# Comparing antibody substitutions against ribonuclease VapC

VapC is a ribonuclease from a family of toxin–antitoxin systems. The site bound here by an antibody Fv spans helices and loops, mixing acidic side chains with aromatic ones.

Target sequence: MAVDDIVVDAEPLIAYYWDEAGADTVDDVLEEVETGHRDGAISTVTCTEVEYVCARDDPEQASAYVDRIRNWFTVVDAETVWREAAAFKRDHTVALGDAYTLATAAEWDATAYVGADDDYDDITSVEIERFRQDGV

Starting Fv: VH: QVQLVQSGAEVKKPGASVKVSCKASGYTFTDYNIHWVRQAPGQGLEWMGRINADSGNTKYAPRLQDRVTMTRDTSTSTVYMELSSLRSEDTAVYYCARWGLRDGDDYWGQGTTVTVSS VL: DVVMTQSPLSLPVTLGQPASISCKSSQSVVKREGIQALHWFQQRPGQSPRRLIYKASNRDSGVPDRFSGSGSGTDFTLKISRVEAEDVGVYYCMQMAEPPYTFGQGTRLEIK

A model of the two together, with the target as the first chain:
Amino acid sequence: MAVDDIVVDAEPLIAYYWDEAGADTVDDVLEEVETGHRDGAISTVTCTEVEYVCARDDPEQASAYVDRIRNWFTVVDAETVWREAAAFKRDHTVALGDAYTLATAAEWDATAYVGADDDYDDITSVEIERFRQDGV
Amino acid sequence: QVQLVQSGAEVKKPGASVKVSCKASGYTFTDYNIHWVRQAPGQGLEWMGRINADSGNTKYAPRLQDRVTMTRDTSTSTVYMELSSLRSEDTAVYYCARWGLRDGDDYWGQGTTVTVSS
Amino acid sequence: DVVMTQSPLSLPVTLGQPASISCKSSQSVVKREGIQALHWFQQRPGQSPRRLIYKASNRDSGVPDRFSGSGSGTDFTLKISRVEAEDVGVYYCMQMAEPPYTFGQGTRLEIK
């Protein structure tokens, strides 16, 4: 496993879709994965979250966006990591979607690529990379 | 209610600098970029650059990059645009704006008139 | 830089009649994720601009449904189905696909 492999969470992809603060940083990471310079994975739970959040104004564009992401990233079925996700959910204060990202990252021995949420502050078993800092 | 409130009009001589402020309220300041756009009298709109309010990272239009500096102060939720080595063609209304690709993400300041004259 | 070309630059219209504004870009404004990064703005006399349409065809909140956007790639159109007196102003298209972000020259809409 290369130490620069990532598992992407929903928040970076949502911020990128809406061109929010940090979108340029996410764009660089997506280009690295698209061109094969970096390996990336995504949980099916994350795919669900990105699609429904981005569908607010145009469900067809949101679906096309998620389809493009799934072509660049290796899709990890929730079935393969659900016990480890349960452990993350039990042992930490994280949302269920975050638990799947962490479990996928642990399974892949990869870095979890996440947002600014302080829920990740006590995670030590998985390497965390943030696309932006909270304005604190 | 989201608001962007800019500093008042400025009159400057050629070669001087101007610093325009844009104070944001009604939203989480660090979640959005702030863009600067100017409009010379009787002319169209020109994008000058933008600042990531979270990181402070900037991107400037190449025509202006040697003269423009954008900064922010997260404690006051304020963005600043400074343009140096002013020329008469810099006479314009300067706008700050928060844009996004979402419905309802469009907010503009009221504009700041900068007049450069001898 | 991506050049945005609007036509017409001056658009006199009779009240209640339709209006159509064309915007053409010198290269595709579709981002790698499939988003059409083309937006339309209105500037009424003496006011700051406001966005009417984002991502080519999506109306911003509070924009009347007589405004619609269409097109893809390099060719885009803003339509007003029935022009009202409050529609007087200058209309700009803008691309946000490639920095520096660029506006069209503007189309001045006036009532005949």

H: and L: mark the antibody's heavy and light chains, and unprefixed residues belong to VapC. Numbering is sequential along each chain. All structures and outcomes below are computational predictions, untested in the laboratory. Each step is compared with the parent sequence, the best design so far.

## H:R102G

Q: What happens when H:Arg102, in CDR-H3, becomes glycine?

A: The variant is predicted to bind far worse. Arginine rests against Trp18 and forms a salt bridge with Glu20. Glycine can do neither, though the variant cannot be placed reliably.

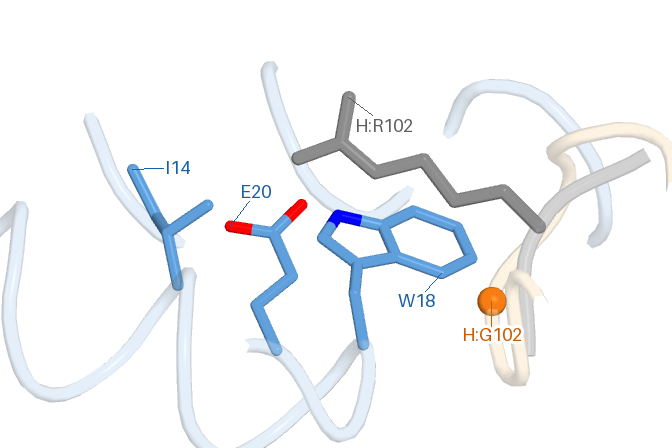
H:R102G overlaid on the parent's pose near Trp18 and Glu20, with the old side chain gray, the new residue orange and target residues blue. Each close-up shows one of several predicted models, with close polar atoms joined by dashes; some don't hold up in repeat predictions, and the text doesn't count them.

## H:L101Y

Q: How does tyrosine fare at neighboring H:Leu101?

A: Predicted affinity falls. Both residues touch Trp18 and Asp19, so the cost may lie elsewhere: L:Lys55 loses its salt bridge to Asp57.

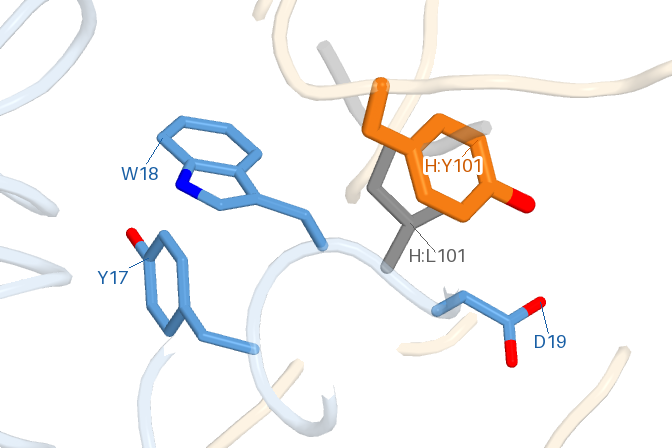
H:L101Y beside Tyr17, Trp18 and Asp19.

## H:N52D

Q: What if H:Asn52, in CDR-H2, becomes aspartate?

A: This substitution is predicted to be helpful and enters the parent sequence. Aspartate keeps the Ala21 contact and adds a hydrogen bond to the Gly22 backbone. H:Asn33 and H:Asp54 also gain hydrogen bonds, suggesting better-seated loops.

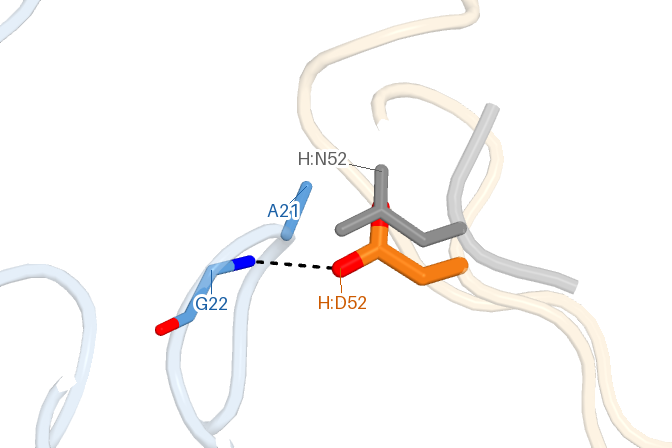
H:N52D with Ala21 and Gly22.

## H:R102P

Q: What does proline do in place of H:Arg102?

A: It is predicted to be harmful. Its backbone hydrogen-bonds to Arg56, apparently too little to replace the lost Trp18 and Glu20 contacts.

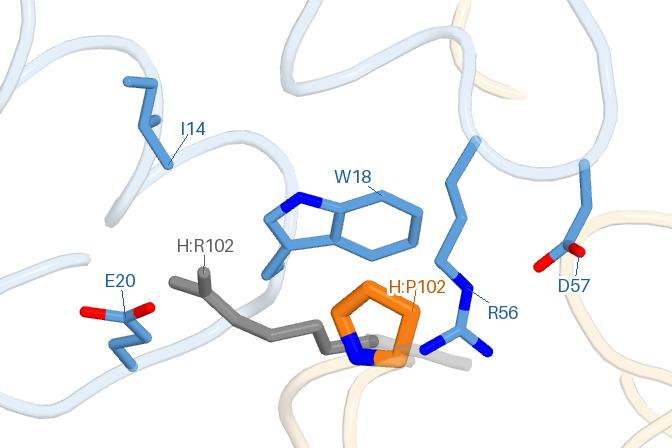
H:R102P among Trp18, Glu20 and Arg56.

## H:R102Y + L:K55I

Q: What about tyrosine there, with isoleucine replacing L:Lys55 in CDR-L2?

A: Predicted affinity falls sharply. Both new residues touch Trp18, but their predecessors' salt bridges to Glu20 and Asp57 vanish. Lost charge pairing is a likely cause, though neither substitution is tested alone.

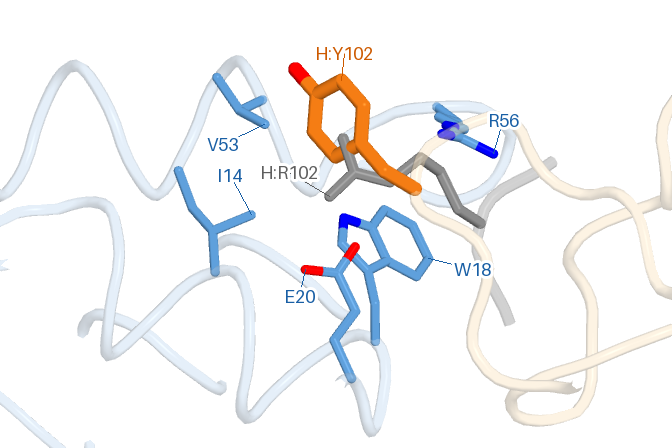
H:R102Y near Trp18, Glu20 and Arg56.

## H:N33K

Q: Does lysine suit the place of H:Asn33 in CDR-H1?

A: Predicted binding is about the same, and the parent sequence stays. Lysine trades a hydrogen bond to the Asp19 backbone for salt bridges with Asp19 and Asp24. H:Lys59 loses its own bridge to Asp24, perhaps cancelling the gain.

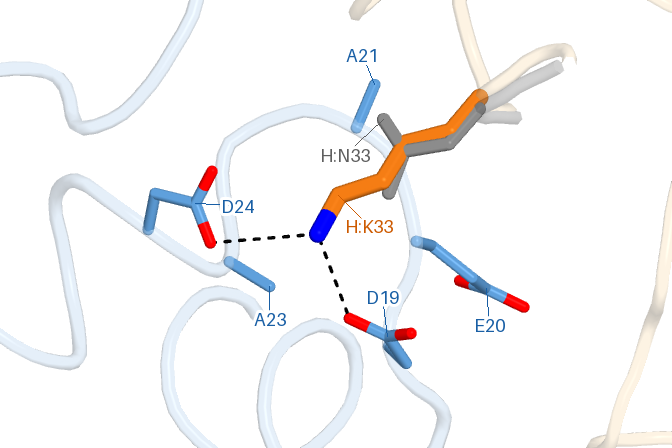
H:N33K with Asp19, Glu20 and Asp24.

## H:D52I

Q: What if H:Asp52 becomes isoleucine?

A: This variant is predicted to bind much worse, and its modelled position is uncertain. A branched hydrocarbon cannot reproduce aspartate's hydrogen bond to Gly22, and may fit poorly against exposed backbone.

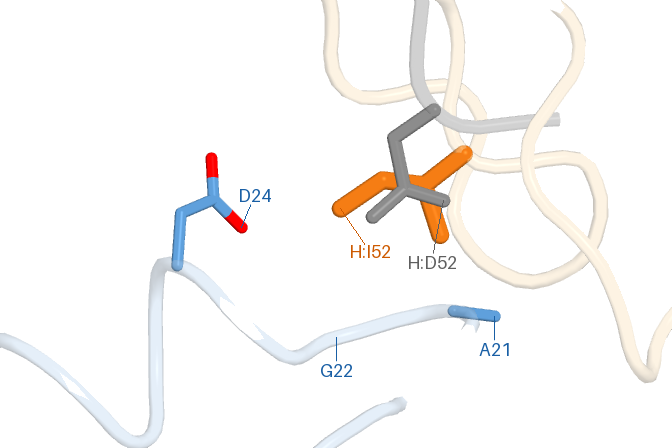
H:D52I beside Ala21, Gly22 and Asp24.

## H:R102I

Q: How does isoleucine compare with H:Arg102?

A: Predicted affinity falls. Isoleucine lies against Trp18 and Arg56 but cannot pair with Glu20, suggesting that nonpolar contact alone is insufficient.

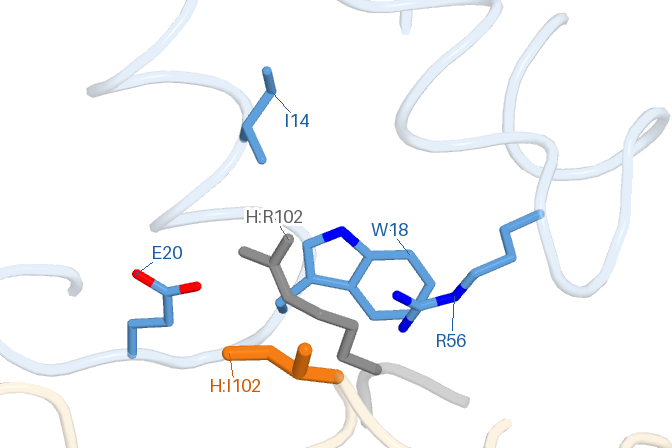
H:R102I with Trp18, Glu20 and Arg56.

## L:Y54K + L:K55R

Q: What follows from lysine at framework residue L:Tyr54 and arginine at adjacent L:Lys55?

A: The variant is predicted to bind better, and both substitutions carry forward. L:Lys54 replaces tyrosine's hydrogen bond to Asp57 with a salt bridge. L:Arg55 retains that position's Asp57 bridge while leaning on Tyr17 and Gln61. Extra positive charge around the aspartate plausibly helps, but the credit belongs to the pair.

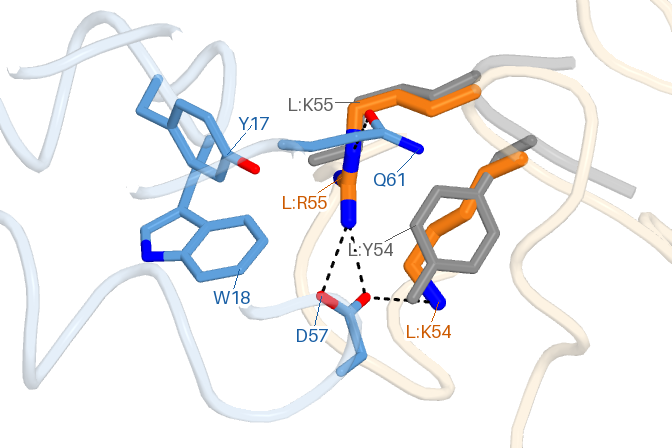
L:Y54K + L:K55R near Tyr17, Asp57 and Gln61.

## L:R55Y

Q: What if L:Arg55 then becomes tyrosine?

A: The substitution is predicted to be harmless, but is not kept. Tyrosine gives up the Asp57 salt bridge, while a hydrogen bond to the Tyr17 backbone and contact with Trp18 may compensate.

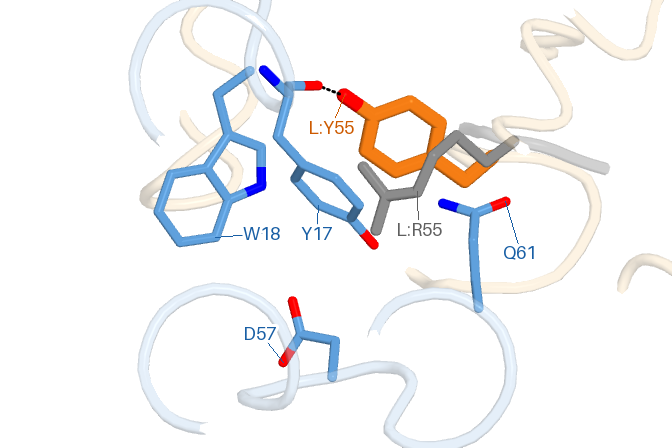
L:R55Y among Tyr17, Trp18, Asp57 and Gln61.

## L:E33Q

Q: What does neutralizing L:Glu33, in CDR-L1, to glutamine do?

A: Predicted affinity holds steady, so glutamate stays. Glutamine keeps the Tyr16 hydrogen bond and removes a negative charge near Asp27, while trading contact with Trp72 for Tyr17. Relieving that repulsion seems insufficient by itself.

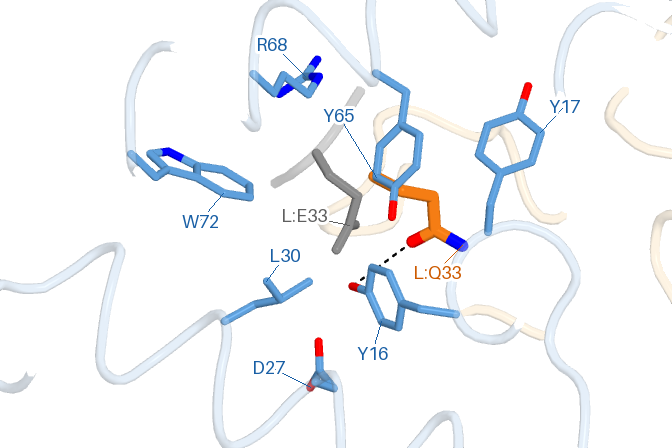
L:E33Q with Tyr16, Tyr17, Asp27 and Trp72.

## H:R102S

Q: Can serine stand in for H:Arg102?

A: The variant is predicted to bind worse. Serine still touches Trp18, but this short, neutral side chain loses the Glu20 salt bridge, the probable cost.

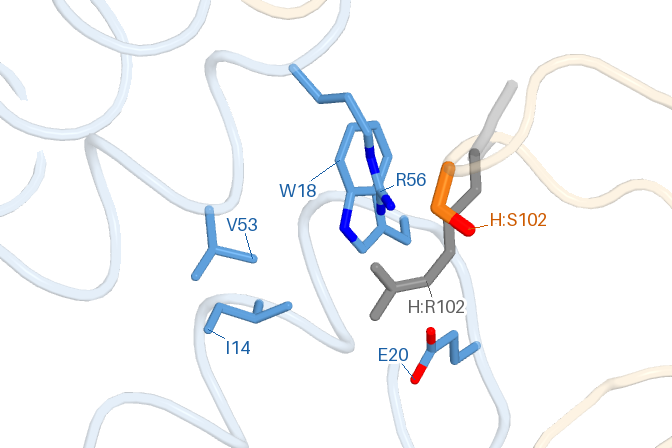
H:R102S beside Trp18, Glu20 and Arg56.

## L:R55L

Q: How does leucine fare at L:Arg55?

A: It is predicted to be harmful. Leucine only grazes Gln61, offering neither arginine's salt bridge nor the alternative contacts that seem to sustain tyrosine. L:Asn58 also loses hydrogen bonds to Asp58 and Gln61.

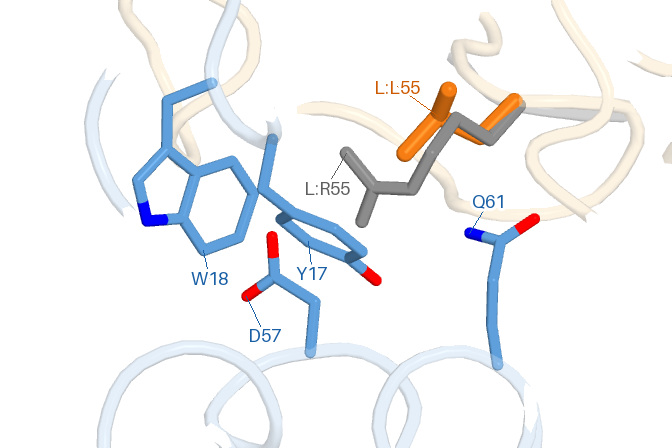
L:R55L near Tyr17, Asp57 and Gln61.

## H:R102N

Q: What happens with asparagine at H:Arg102?

A: Predicted affinity falls. The Trp18 contact survives and the Glu20 pairing disappears, so a polar amide appears to be no substitute for a long, charged side chain.

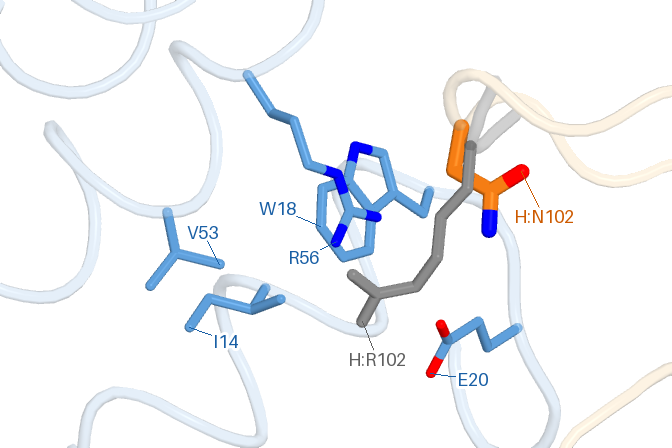
H:R102N with Trp18, Glu20 and Arg56.

## L:E33L

Q: What if L:Glu33 becomes leucine?

A: Predicted affinity rises, and leucine joins the parent sequence. It gives up the Tyr16 hydrogen bond but stays against Tyr16, Tyr65 and Trp72, and now reaches Leu30, Arg68 and Ile69. Since glutamine also removes the charge without a predicted gain, filling this largely hydrophobic patch is the likelier explanation.

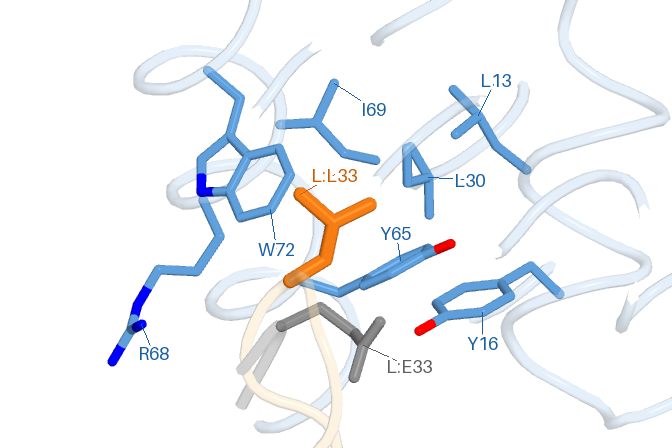
L:E33L among Tyr16, Leu30, Tyr65, Ile69 and Trp72.

## L:R32K

Q: How does lysine compare with L:Arg32 in CDR-L1?

A: Predicted binding is essentially unchanged, and arginine stays. Arginine forms salt bridges with Asp27, Glu31 and Glu34. Lysine misses Glu34 but keeps the others, along with the Leu30 and Trp72 contacts, which appears sufficient.

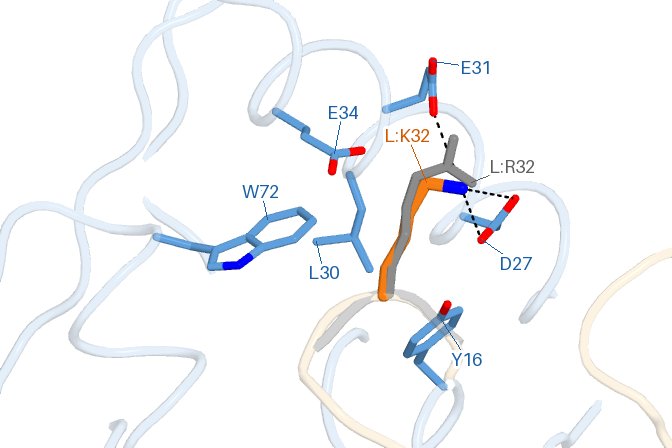
L:R32K beside Asp27, Glu31, Glu34 and Trp72.

## L:R32V

Q: What does valine do at that position?

A: This variant is predicted to bind worse. Valine preserves the backbone hydrogen bond to Tyr16 and touches Leu30 and Trp72, but the salt bridges disappear. Set beside lysine's result, this points to positive charge as the important feature.

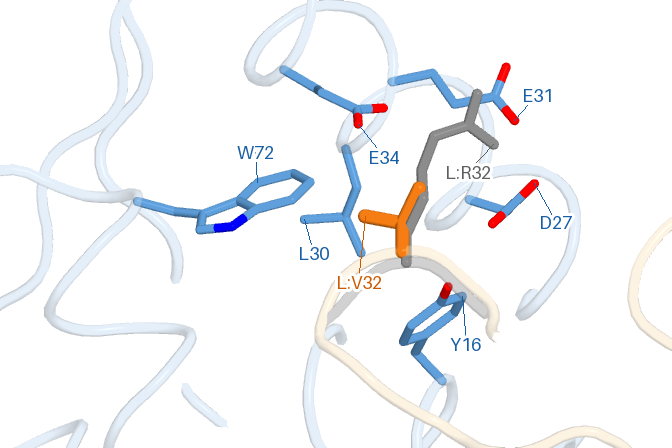
L:R32V with Asp27, Leu30, Glu31 and Trp72.

## The best design and what VapC wants

The best design carries H:N52D + L:E33L + L:Y54K + L:K55R. It is predicted to bind far better than the starting Fv, with a confidently modelled interface.

Final Fv: VH: QVQLVQSGAEVKKPGASVKVSCKASGYTFTDYNIHWVRQAPGQGLEWMGRIDADSGNTKYAPRLQDRVTMTRDTSTSTVYMELSSLRSEDTAVYYCARWGLRDGDDYWGQGTTVTVSS VL: DVVMTQSPLSLPVTLGQPASISCKSSQSVVKRLGIQALHWFQQRPGQSPRRLIKRASNRDSGVPDRFSGSGSGTDFTLKISRVEAEDVGVYYCMQMAEPPYTFGQGTRLEIK

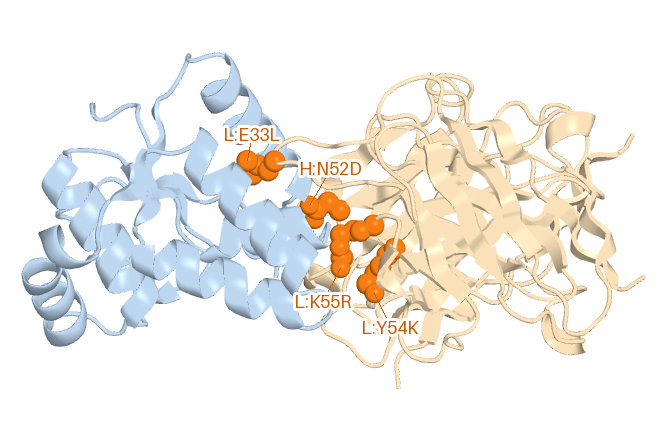
The whole final complex, with VapC pale blue, the Fv pale orange and side chains that differ from the start as orange spheres.

The predictions favor long, positive side chains facing VapC's acidic residues. H:Arg102 combines contact with Trp18 and a salt bridge to Glu20, and outranks every replacement tried. Arginine or lysine suits L:32, beside Asp27 and Glu31. L:Lys54 and L:Arg55 together suit Asp57, although tyrosine is tolerated at L:55. Added charge is no guarantee, as lysine at H:33 brings no predicted gain.

Elsewhere, the models prefer aspartate at H:52, accepting a hydrogen bond from the Gly22 backbone, and leucine at L:33, nestled among Tyr16, Leu30, Tyr65 and Trp72. They argue against removing the charge at H:102 or L:32, placing isoleucine at H:52 or leucine at L:55, and enlarging H:Leu101 to tyrosine.